# Designing a nanobody against a KdsC family phosphatase

The target is a KdsC family phosphatase from Gammaproteobacteria.

Target sequence: MRDKYTGIQLVLFDVDGVLTDGGLNITSEGEIYKQFNVKDGVAIALLKAHGIRTGVVSGKQSAALDYRCKQLALDVIITGCSDKLSAAQRLVSEMNIAPSQIVFVGDDIIDLSVMDFVGVSYSPADGHVLAKRRADIILECPGGAGVAREVAEHILFSRGLSLEEMYQPLLIKDERTIVVQ

Starting nanobody, numbered sequentially like the target: QVQLVESGGGLVQAGGSLRLSCAASGRTLSDYIMGWFRQAPGKEREFVAAIDWSRSFPYYADSVKGRFTISRDNAKNTVYLQMNSLKPEDTAVYYCAARDPSKGRLDNEEGYEYWGQGTQVTVSS

Backbone model:
């Protein structure tokens, strides 16, 4: 328990029901758009400013998701994934990090094995009851309402940073700190 | 202005538990970070734990992680410190404190502007 937040190197988000409210916008040509929250763009920038890499692990793939991931410059983009646990295990090897250095945010029964595997797990307020029981932290924010920002702030607060202190790197005008919402 | 009143201190055997309470009055705590500090005789006051009132985010000193839990009750304007697996080195006067979420580290006592009178915790071997 000591230092588990200080040691975090990577935050992985499920997408549907976490970065979105879980709604799918499906046509005969597939899922054409997704609704994301601007607060999560700020969260990615915040985590990056503190040396924490970010990514998504999604069972679904869509052009909208691909665009958002590129827009946010995520370090890990795993979409169309049928086995999230195997994907997470590969990241441990490929990135030379320990499971204890990974955060995963999941909302449903297909996330349980990854949540058990990582060092710290979160669930949104409206996640499935089994996901919430497994999560180390249950967020106040429901899926799609700024989940990533609450996670980022919780991690940094748990490192002993006040709200204004954690945001200081983003208040400095620098091309590398341009925040994509 | 904020007034803070601690209670729940006392004498307990090593391995035992106590729950401290800090009742706040005066202003709504929704914008504050609440903290616990302690001071053993002849020692400097040291940080124990803090909680962000509105979001219930906790932060702990390394010496108490896994043994102490900070929590709050919004309806009672009260912060709690549940102390389990107590050790003789936990013997101290425990102070409740409040600060705004301004710049600085949560474990820096200079950031805390309101303080309670303290409650004595004594852990016997």
């Amino acid at each position: 328990m000591r230092d588990k937040y200080t040691g975090i190197q990577l935050v992985l988000f499920d997408v549907d029901g976490v970065l979105t409210d879980g709604g799918l916008n499906i046509t005969s040509e597939g899922e054409i758009y997704k609704q994301f929250n601007v607060k999560d763009g700020v969260a990615i920038a915040l985590l990056k400013a503190h040396g924490i890499r970010t990514g998504v692990v999604s069972g679904k793939q869509s052009a909208a998701l691909d665009y958002r991931c590129k827009q946010l410059a995520l370090d890990v983009i795993i979409t169309g994934c049928s086995d999230k646990l195997s994907a997470a295990q590969r990241l441990v090897s490929e990135m030379n990090i320990a499971p204890s250095q990974i955060v995963f945010v999941g909302d449903d029964i297909i996330d349980l094995s990854v949540m058990d595997f990582v060092g710290v797990s979160y669930s949104p307020a409206d996640g499935h009851v089994l996901a919430k029981r497994r999560a180390d932290i249950i967020l106040e924010c429901p899926g799609g309402a700024g989940v990533a920002r609450e996670v980022a702030e919780h991690i940094l607060f748990s490192r002993g940073l006040s709200l204004e202190e954690m945001y200081q790197p983003l208040l400095i005008k620098d091309e590398r700190t341009i925040v994509v919402q | 202005q904020v007034q803070l009143v601690e209670s729940g201190g006392g004498l307990v055997q090593a391995g035992g538990s106590l729950r401290l309470s800090c009742a706040a009055s005066g202003r709504t705590l929704s914008d504050y970070i609440m903290g616990w500090f302690r001071q053993a005789p002849g020692k400097e006051r040291e940080f124990v734990a803090a909680i962000d009132w509105s979001r219930s985010f906790p932060y702990y000193a390394d010496s108490v992680k896994g043994r102490f839990t900070i929590s709050r009750d919004n309806a009672k304007n009260t912060v709690y410190l549940q102390m389990n697996s107590l050790k003789p080195e936990d013997t101290a006067v425990y102070y409740c404190a409040a600060r705004d979420p301004s710049k600085g580290r949560l474990d820096n006592e200079e950031g805390y502007e309101y303080w309670g009178q303290g409650t004595q915790v004594t852990v016997s071997s």

Every structure and effect here is computed, with a prediction about the interface, rather than an experiment, deciding how each design is judged.

## CDR3 and the turn around target G160

What happens if a long, charged CDR3 side chain becomes short and hydrophobic, as in R105→V? In the starting nanobody, our baseline, R105 hydrogen-bonds to the backbone of target R159 and lies against G160, where a helix gives way to a loop. The mutation is predicted to weaken binding sharply, and the complex can no longer be modelled reliably. Valine has no side-chain donor, so losing that hydrogen bond is a likely cause.

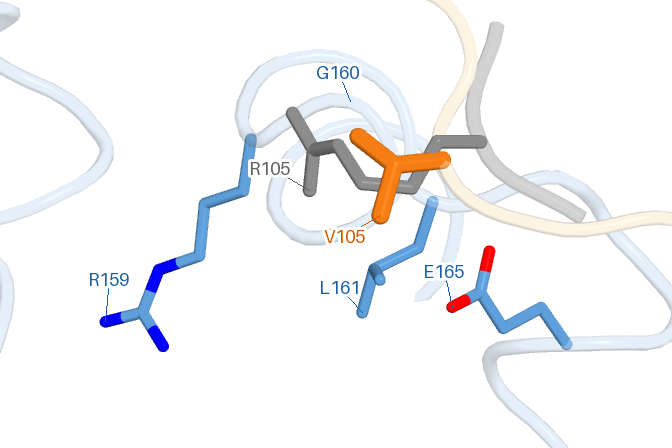
R105→V near target R159, G160, L161 and E165, with the old side chain gray, the new one orange and the target's residues blue. Each close-up shows one of several predicted models, with close polar atoms joined by dashes; the text counts only contacts that most of the models share.

Would a hydroxyl serve, with R105→T? It takes the place of the same arginine that reaches target R159 and G160. This design also scores far below the baseline, with no dependable placement on the target. Threonine can donate a hydrogen bond, but it is probably too short to deliver one here.

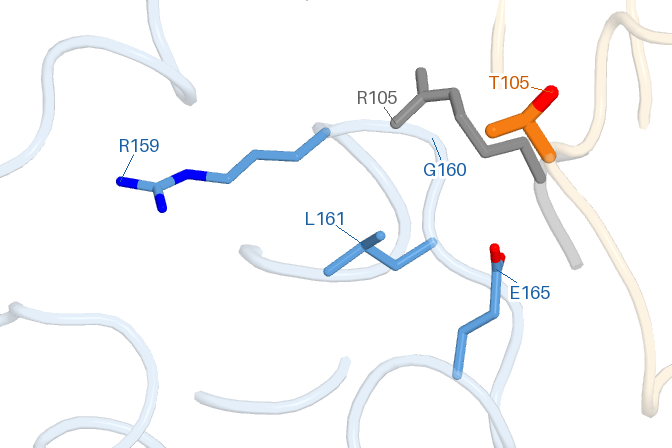
R105→T, shown with target R159, G160, L161 and E165.

Next door, how does an aromatic ring fare in L106→F? The binder's leucine nestles against target F157, G160, L161 and S162, and its backbone hydrogen-bonds to that of G160. Predicted binding falls steeply. There is no trustworthy arrangement to inspect, but a broad, rigid ring may not fit where the leucine sits.

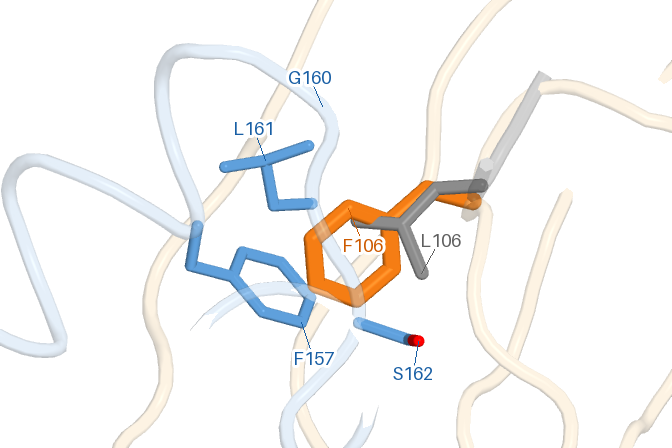
L106→F laid onto the earlier design's pose, with target F157, G160, L161 and S162.

What about reversing the charge, with R105→E? Arginine offers a positive, hydrogen-donating tip to the backbone of target R159. The design lands far below the baseline, and its position on the target is uncertain. Glutamate cannot donate to a backbone carbonyl, and the nearby target E165 may repel it.

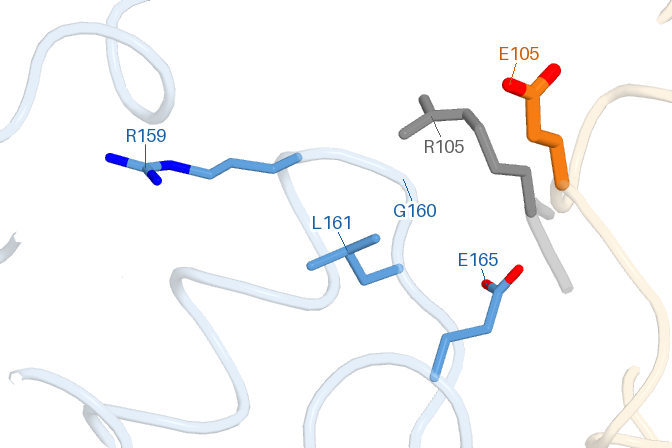
R105→E beside target R159, G160, L161 and E165.

Is a long, positive side chain enough, as in R105→K? Lysine is the closest match to the arginine that contacts target R159 and G160. It is predicted to weaken binding, though less severely than the other replacements, and again no reliable complex emerges. Length and charge seem to count for something, but the site apparently favors arginine's flat guanidinium group, with its extra reach and multiple donors.

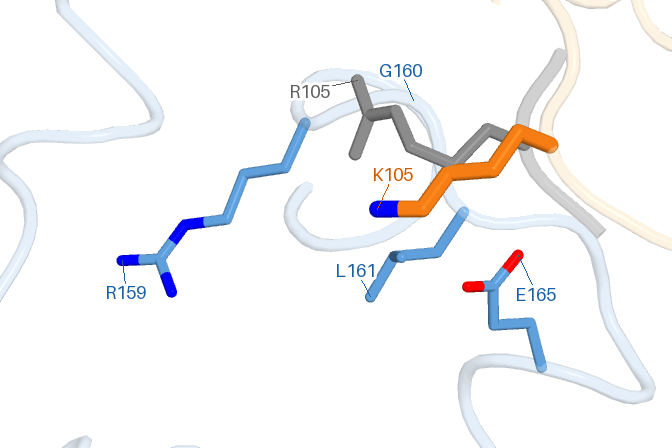
R105→K with target R159, G160, L161 and E165.

## The helix carrying target F157 and its edges

What does a larger ring do in CDR2, with F57→W? The binder's phenylalanine lies across target E150, E153, H154 and F157, along one face of a helix. This mutation is predicted to strengthen binding, and the design becomes the baseline. Tryptophan meets the same residues, and its broader surface probably covers them more fully. The interface also adjusts elsewhere: binder P101 gains a backbone hydrogen bond with target L163, while binder Y59 loses contact with F157 and binder K103 with Q168.

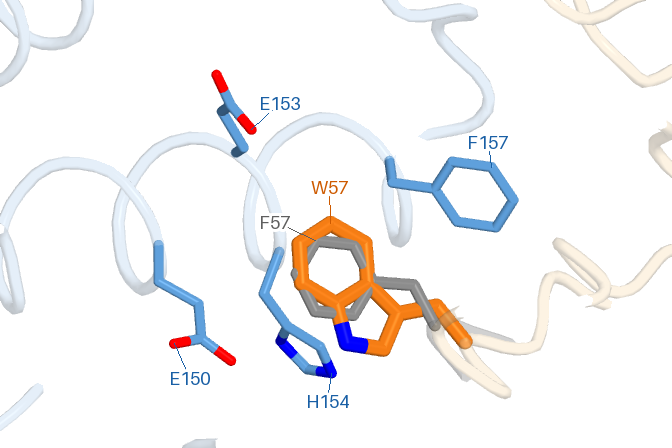
F57→W against target E150, E153, H154 and F157.

Can a flexible amide stand in for a ring, as in Y59→Q? This CDR2 tyrosine rests on target S158, R159 and G160, at the end of the helix. The design scores far below the baseline and yields no credible docked structure. Glutamine keeps some polarity but lacks the flat face that probably suits this stretch of target.

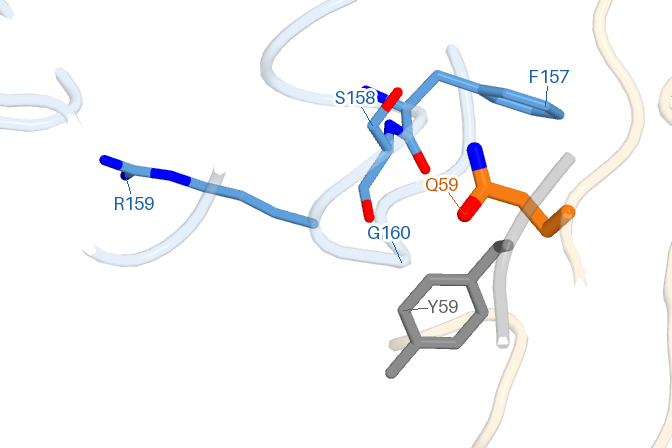
Y59→Q near target F157, S158, R159 and G160.

How does R55→H compare? In the baseline, this CDR2 arginine forms a salt bridge with target E153. A large loss of binding is predicted. Histidine only grazes target E140 and E150, and the salt bridge is gone. Being shorter and mostly uncharged at neutral pH, it is likely a poor partner for this cluster of glutamates.

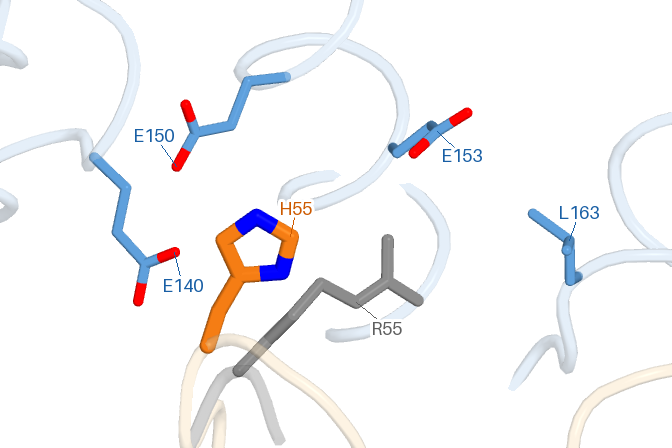
R55→H among target E140, E150, E153 and L163.

With W57 now in place, what does L106→F do? The binder's leucine still touches target F157, G160, L161 and S162 and shares a backbone hydrogen bond with G160. Once more the design falls far below the baseline. This time the contacts can be read: phenylalanine touches the same residues, but the backbone hydrogen bond disappears. The bulkier ring may hold the two main chains apart, a reminder that a side chain can keep its neighbors and still fit them poorly.

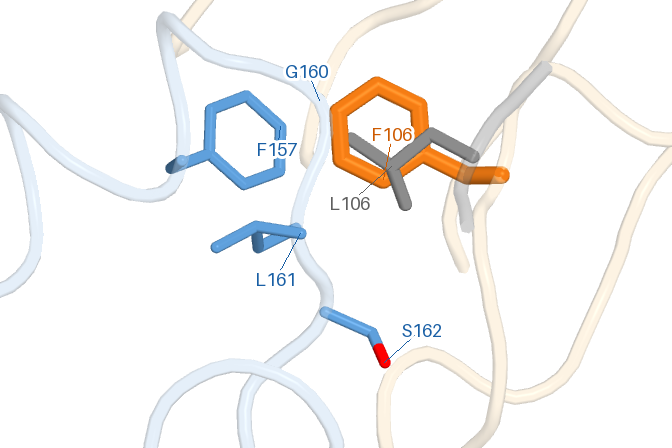
L106→F with target F157, G160, L161 and S162.

Are the aromatic residues interchangeable on the helix, as W57→Y would test? The binder's tryptophan spans target E150, E153, H154 and F157. Tyrosine is predicted to weaken binding greatly, leaving the docking uncertain. Smaller size alone is an unlikely explanation, since phenylalanine gave a well-defined interface. The hydroxyl may crowd the helix or be buried without a partner.

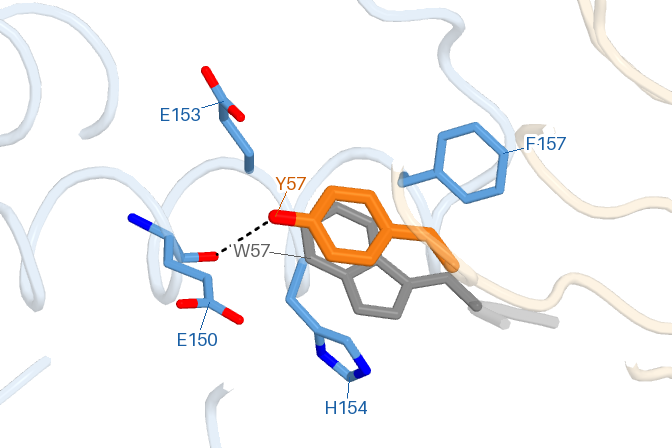
W57→Y alongside target E150, E153, H154 and F157.

What comes of adding a positive charge near a glutamate, with S54→R? This CDR2 serine has only a glancing contact with target E140. The design scores below the baseline. Arginine remains just as peripheral and forms no salt bridge, so the contacts do not explain the decline.

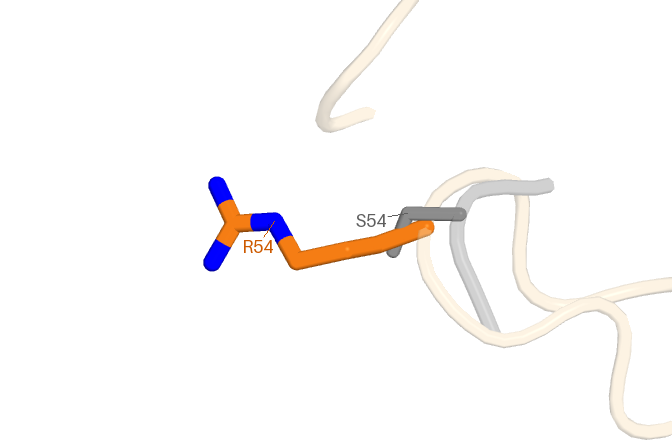
S54→R, with no target residue close enough to be drawn.

## CDR3 along target S162 to Q168

What if a CDR3 proline gives way to a large polar aromatic, in P101→Y? The proline's backbone hydrogen-bonds to the backbone of target L163. Predicted binding strengthens, and Y101 joins W57 in the baseline. The tyrosine leans against L163, while its backbone now pairs with that of target E164. Nearby, binder K103 regains contact with Q168, and the backbone of binder G104 hydrogen-bonds to E165. Both the added hydrophobic contact and the release of proline's backbone constraint may help the loop settle.

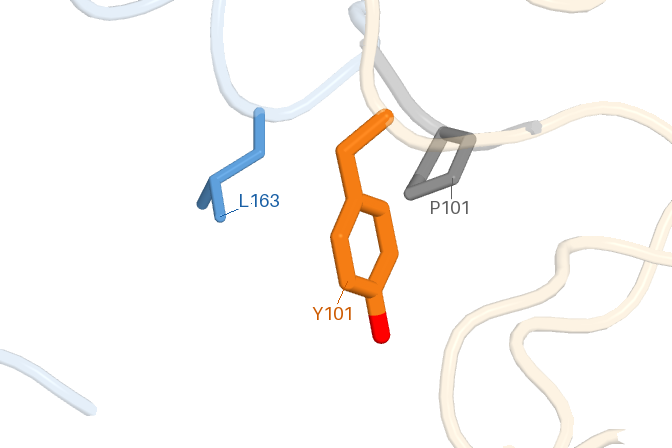
P101→Y next to target L163.

Two residues along, how does K103→Y fare? The binder's lysine lies against target E164 and Q168. The design scores about level with the baseline, so lysine stays. Tyrosine touches Q168 and E165, hydrogen-bonds to E165, and bonds to E164 through its backbone. These new bonds may simply offset the loss of a positive charge near acidic residues; on an exposed edge, they also have to compete with water.

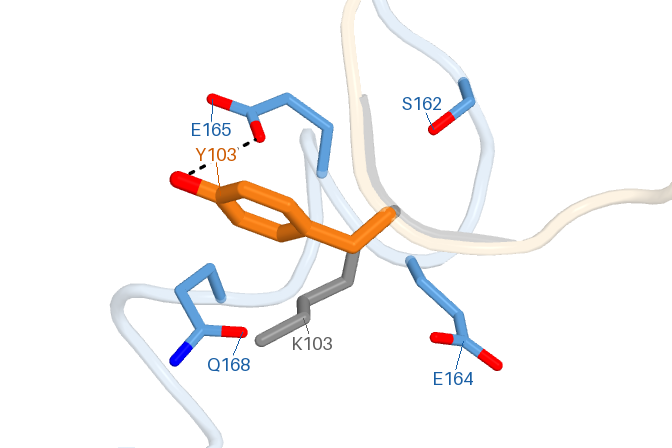
K103→Y with target S162, E164, E165 and Q168.

## CDR2 around target F157

What follows from trading an acid for a hydrophobic residue, in D52→L? This CDR2 aspartate sits against the ring of target F157. The design scores above the baseline, and L52 is carried forward with W57 and Y101. Leucine keeps the F157 contact and is probably a better match, since shielding a carboxylate from water beside a nonpolar ring is costly. Binder R55 also changes partners, leaving target E153 for salt bridges with E140 and E150. Removing a nearby negative charge may free it to do so, and either effect could contribute.

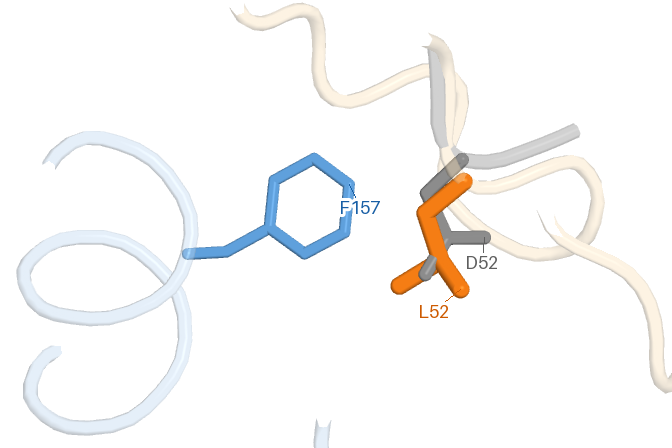
D52→L beside target F157.

## CDR3 beside target L163

Would a small hydrophobic residue do the same job, with Y101→V? The binder's tyrosine contacts target L163, and its backbone hydrogen-bonds to S162 and to the backbone of E164. Valine is predicted to weaken binding. It keeps the L163 contact and the E164 bond but loses the bond to S162. Its short, branched side chain may cover less of L163 while offering no polar interaction in return.

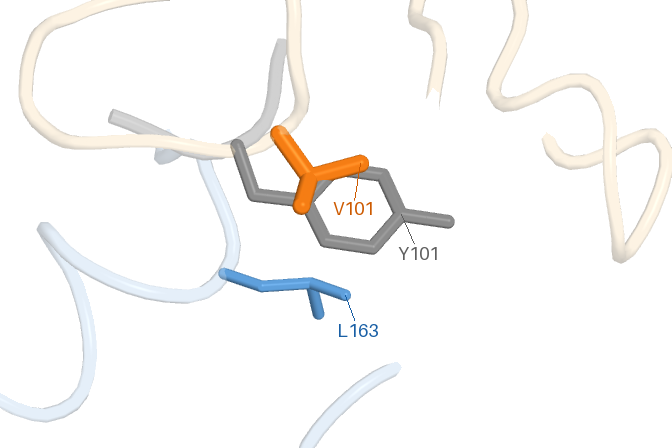
Y101→V next to target L163.

And a small polar residue, with Y101→N? It replaces the same tyrosine, with its ties to target S162, L163 and E164. Predicted binding is essentially unchanged, and the baseline keeps tyrosine. Asparagine also loses the S162 bond, so that loss alone is unlikely to explain valine's result. It retains the L163 contact and the E164 bond and adds a side-chain hydrogen bond to the backbone of L163, while the backbone of binder K103 bonds to E164. The position appears to accept either a broad ring or a well-placed amide.

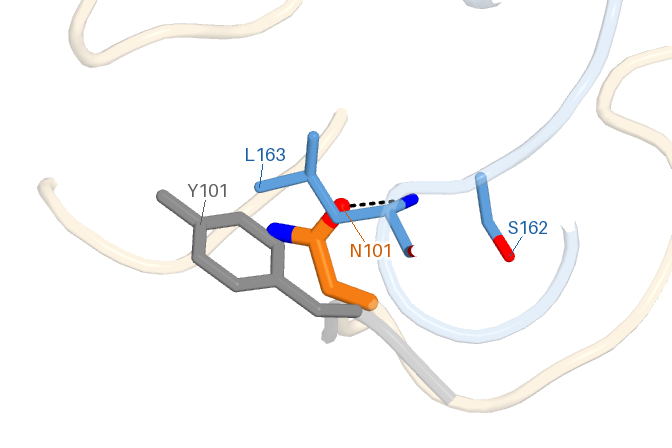
Y101→N with target S162 and L163.

## The flanks of CDR2

Does rearranging a hydrophobic side chain matter, as in I51→L? The binder's isoleucine only brushes target F157. This design scores much the same as the baseline and is not kept. Leucine is equally distant from F157, and a similar residue with so little contact probably leaves the interface undisturbed.

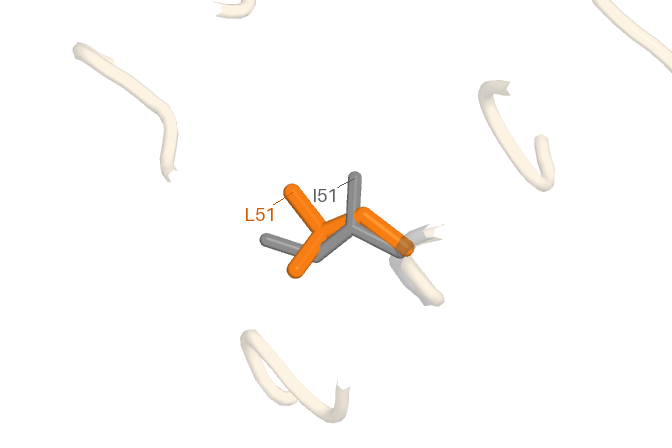
I51→L, with no target residue near enough to appear.

What does a long hydrogen-bond donor offer at the end of the helix, in Y59→R? The binder's tyrosine covers target S158, R159 and G160. The mutation is predicted to weaken binding substantially. Arginine hydrogen-bonds to the backbone of S158 and touches S158 and G160, but loses contact with R159. CDR3 is affected too: binder Y101 gains contact with target F157 and S162 but gives up its hydrogen bonds to S162 and E164, and binder K103 leaves Q168. Together with the glutamine result, this suggests that the ring matters, and a positive charge beside target R159 may add to the cost.

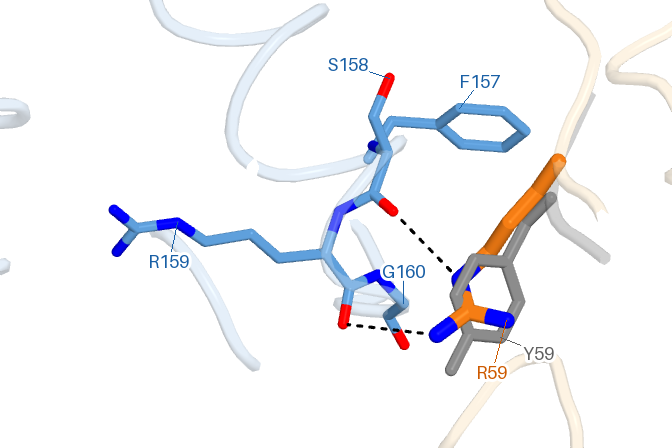
Y59→R near target F157, S158, R159 and G160.

## The whole interface

The best design overall carries D52→L + F57→W + P101→Y. It scores far above the starting nanobody, and its interface is predicted with confidence.

Its sequence: QVQLVESGGGLVQAGGSLRLSCAASGRTLSDYIMGWFRQAPGKEREFVAAILWSRSWPYYADSVKGRFTISRDNAKNTVYLQMNSLKPEDTAVYYCAARDYSKGRLDNEEGYEYWGQGTQVTVSS

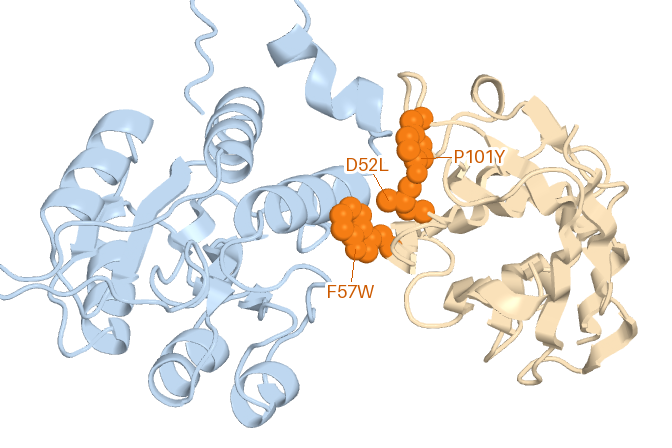
The whole final complex, with the target pale blue, the nanobody pale orange and the side chains that differ from the start as orange spheres.

So what does this target want? The predictions favor a nonpolar surround for target F157, supplied by binder I33, L52, W57 and L106. Leucine is preferred to aspartate at 52, and tryptophan is the best of the rings tried at 57. Binder position 55 calls for a long, positive side chain to meet the target's glutamates, and position 59 for a ring to cover the end of the helix.

In CDR3, the predictions favor close pairing with the target's backbone from R159 to E164. That means arginine at binder position 105, leucine at 106, and tyrosine or asparagine at 101, with the main chain of S102 and G104 bonding to target S162. Binder positions 51 and 103 each tolerate the alternative tried.

The choices predicted to be unfavorable are valine, threonine, glutamate or even lysine at 105, phenylalanine at 106, tyrosine at 57, histidine at 55, glutamine or arginine at 59, proline or valine at 101, and arginine at 54. Above all, the models favor side chains that fit this helix and loop while preserving the backbone hydrogen bonds that hold CDR3 against them.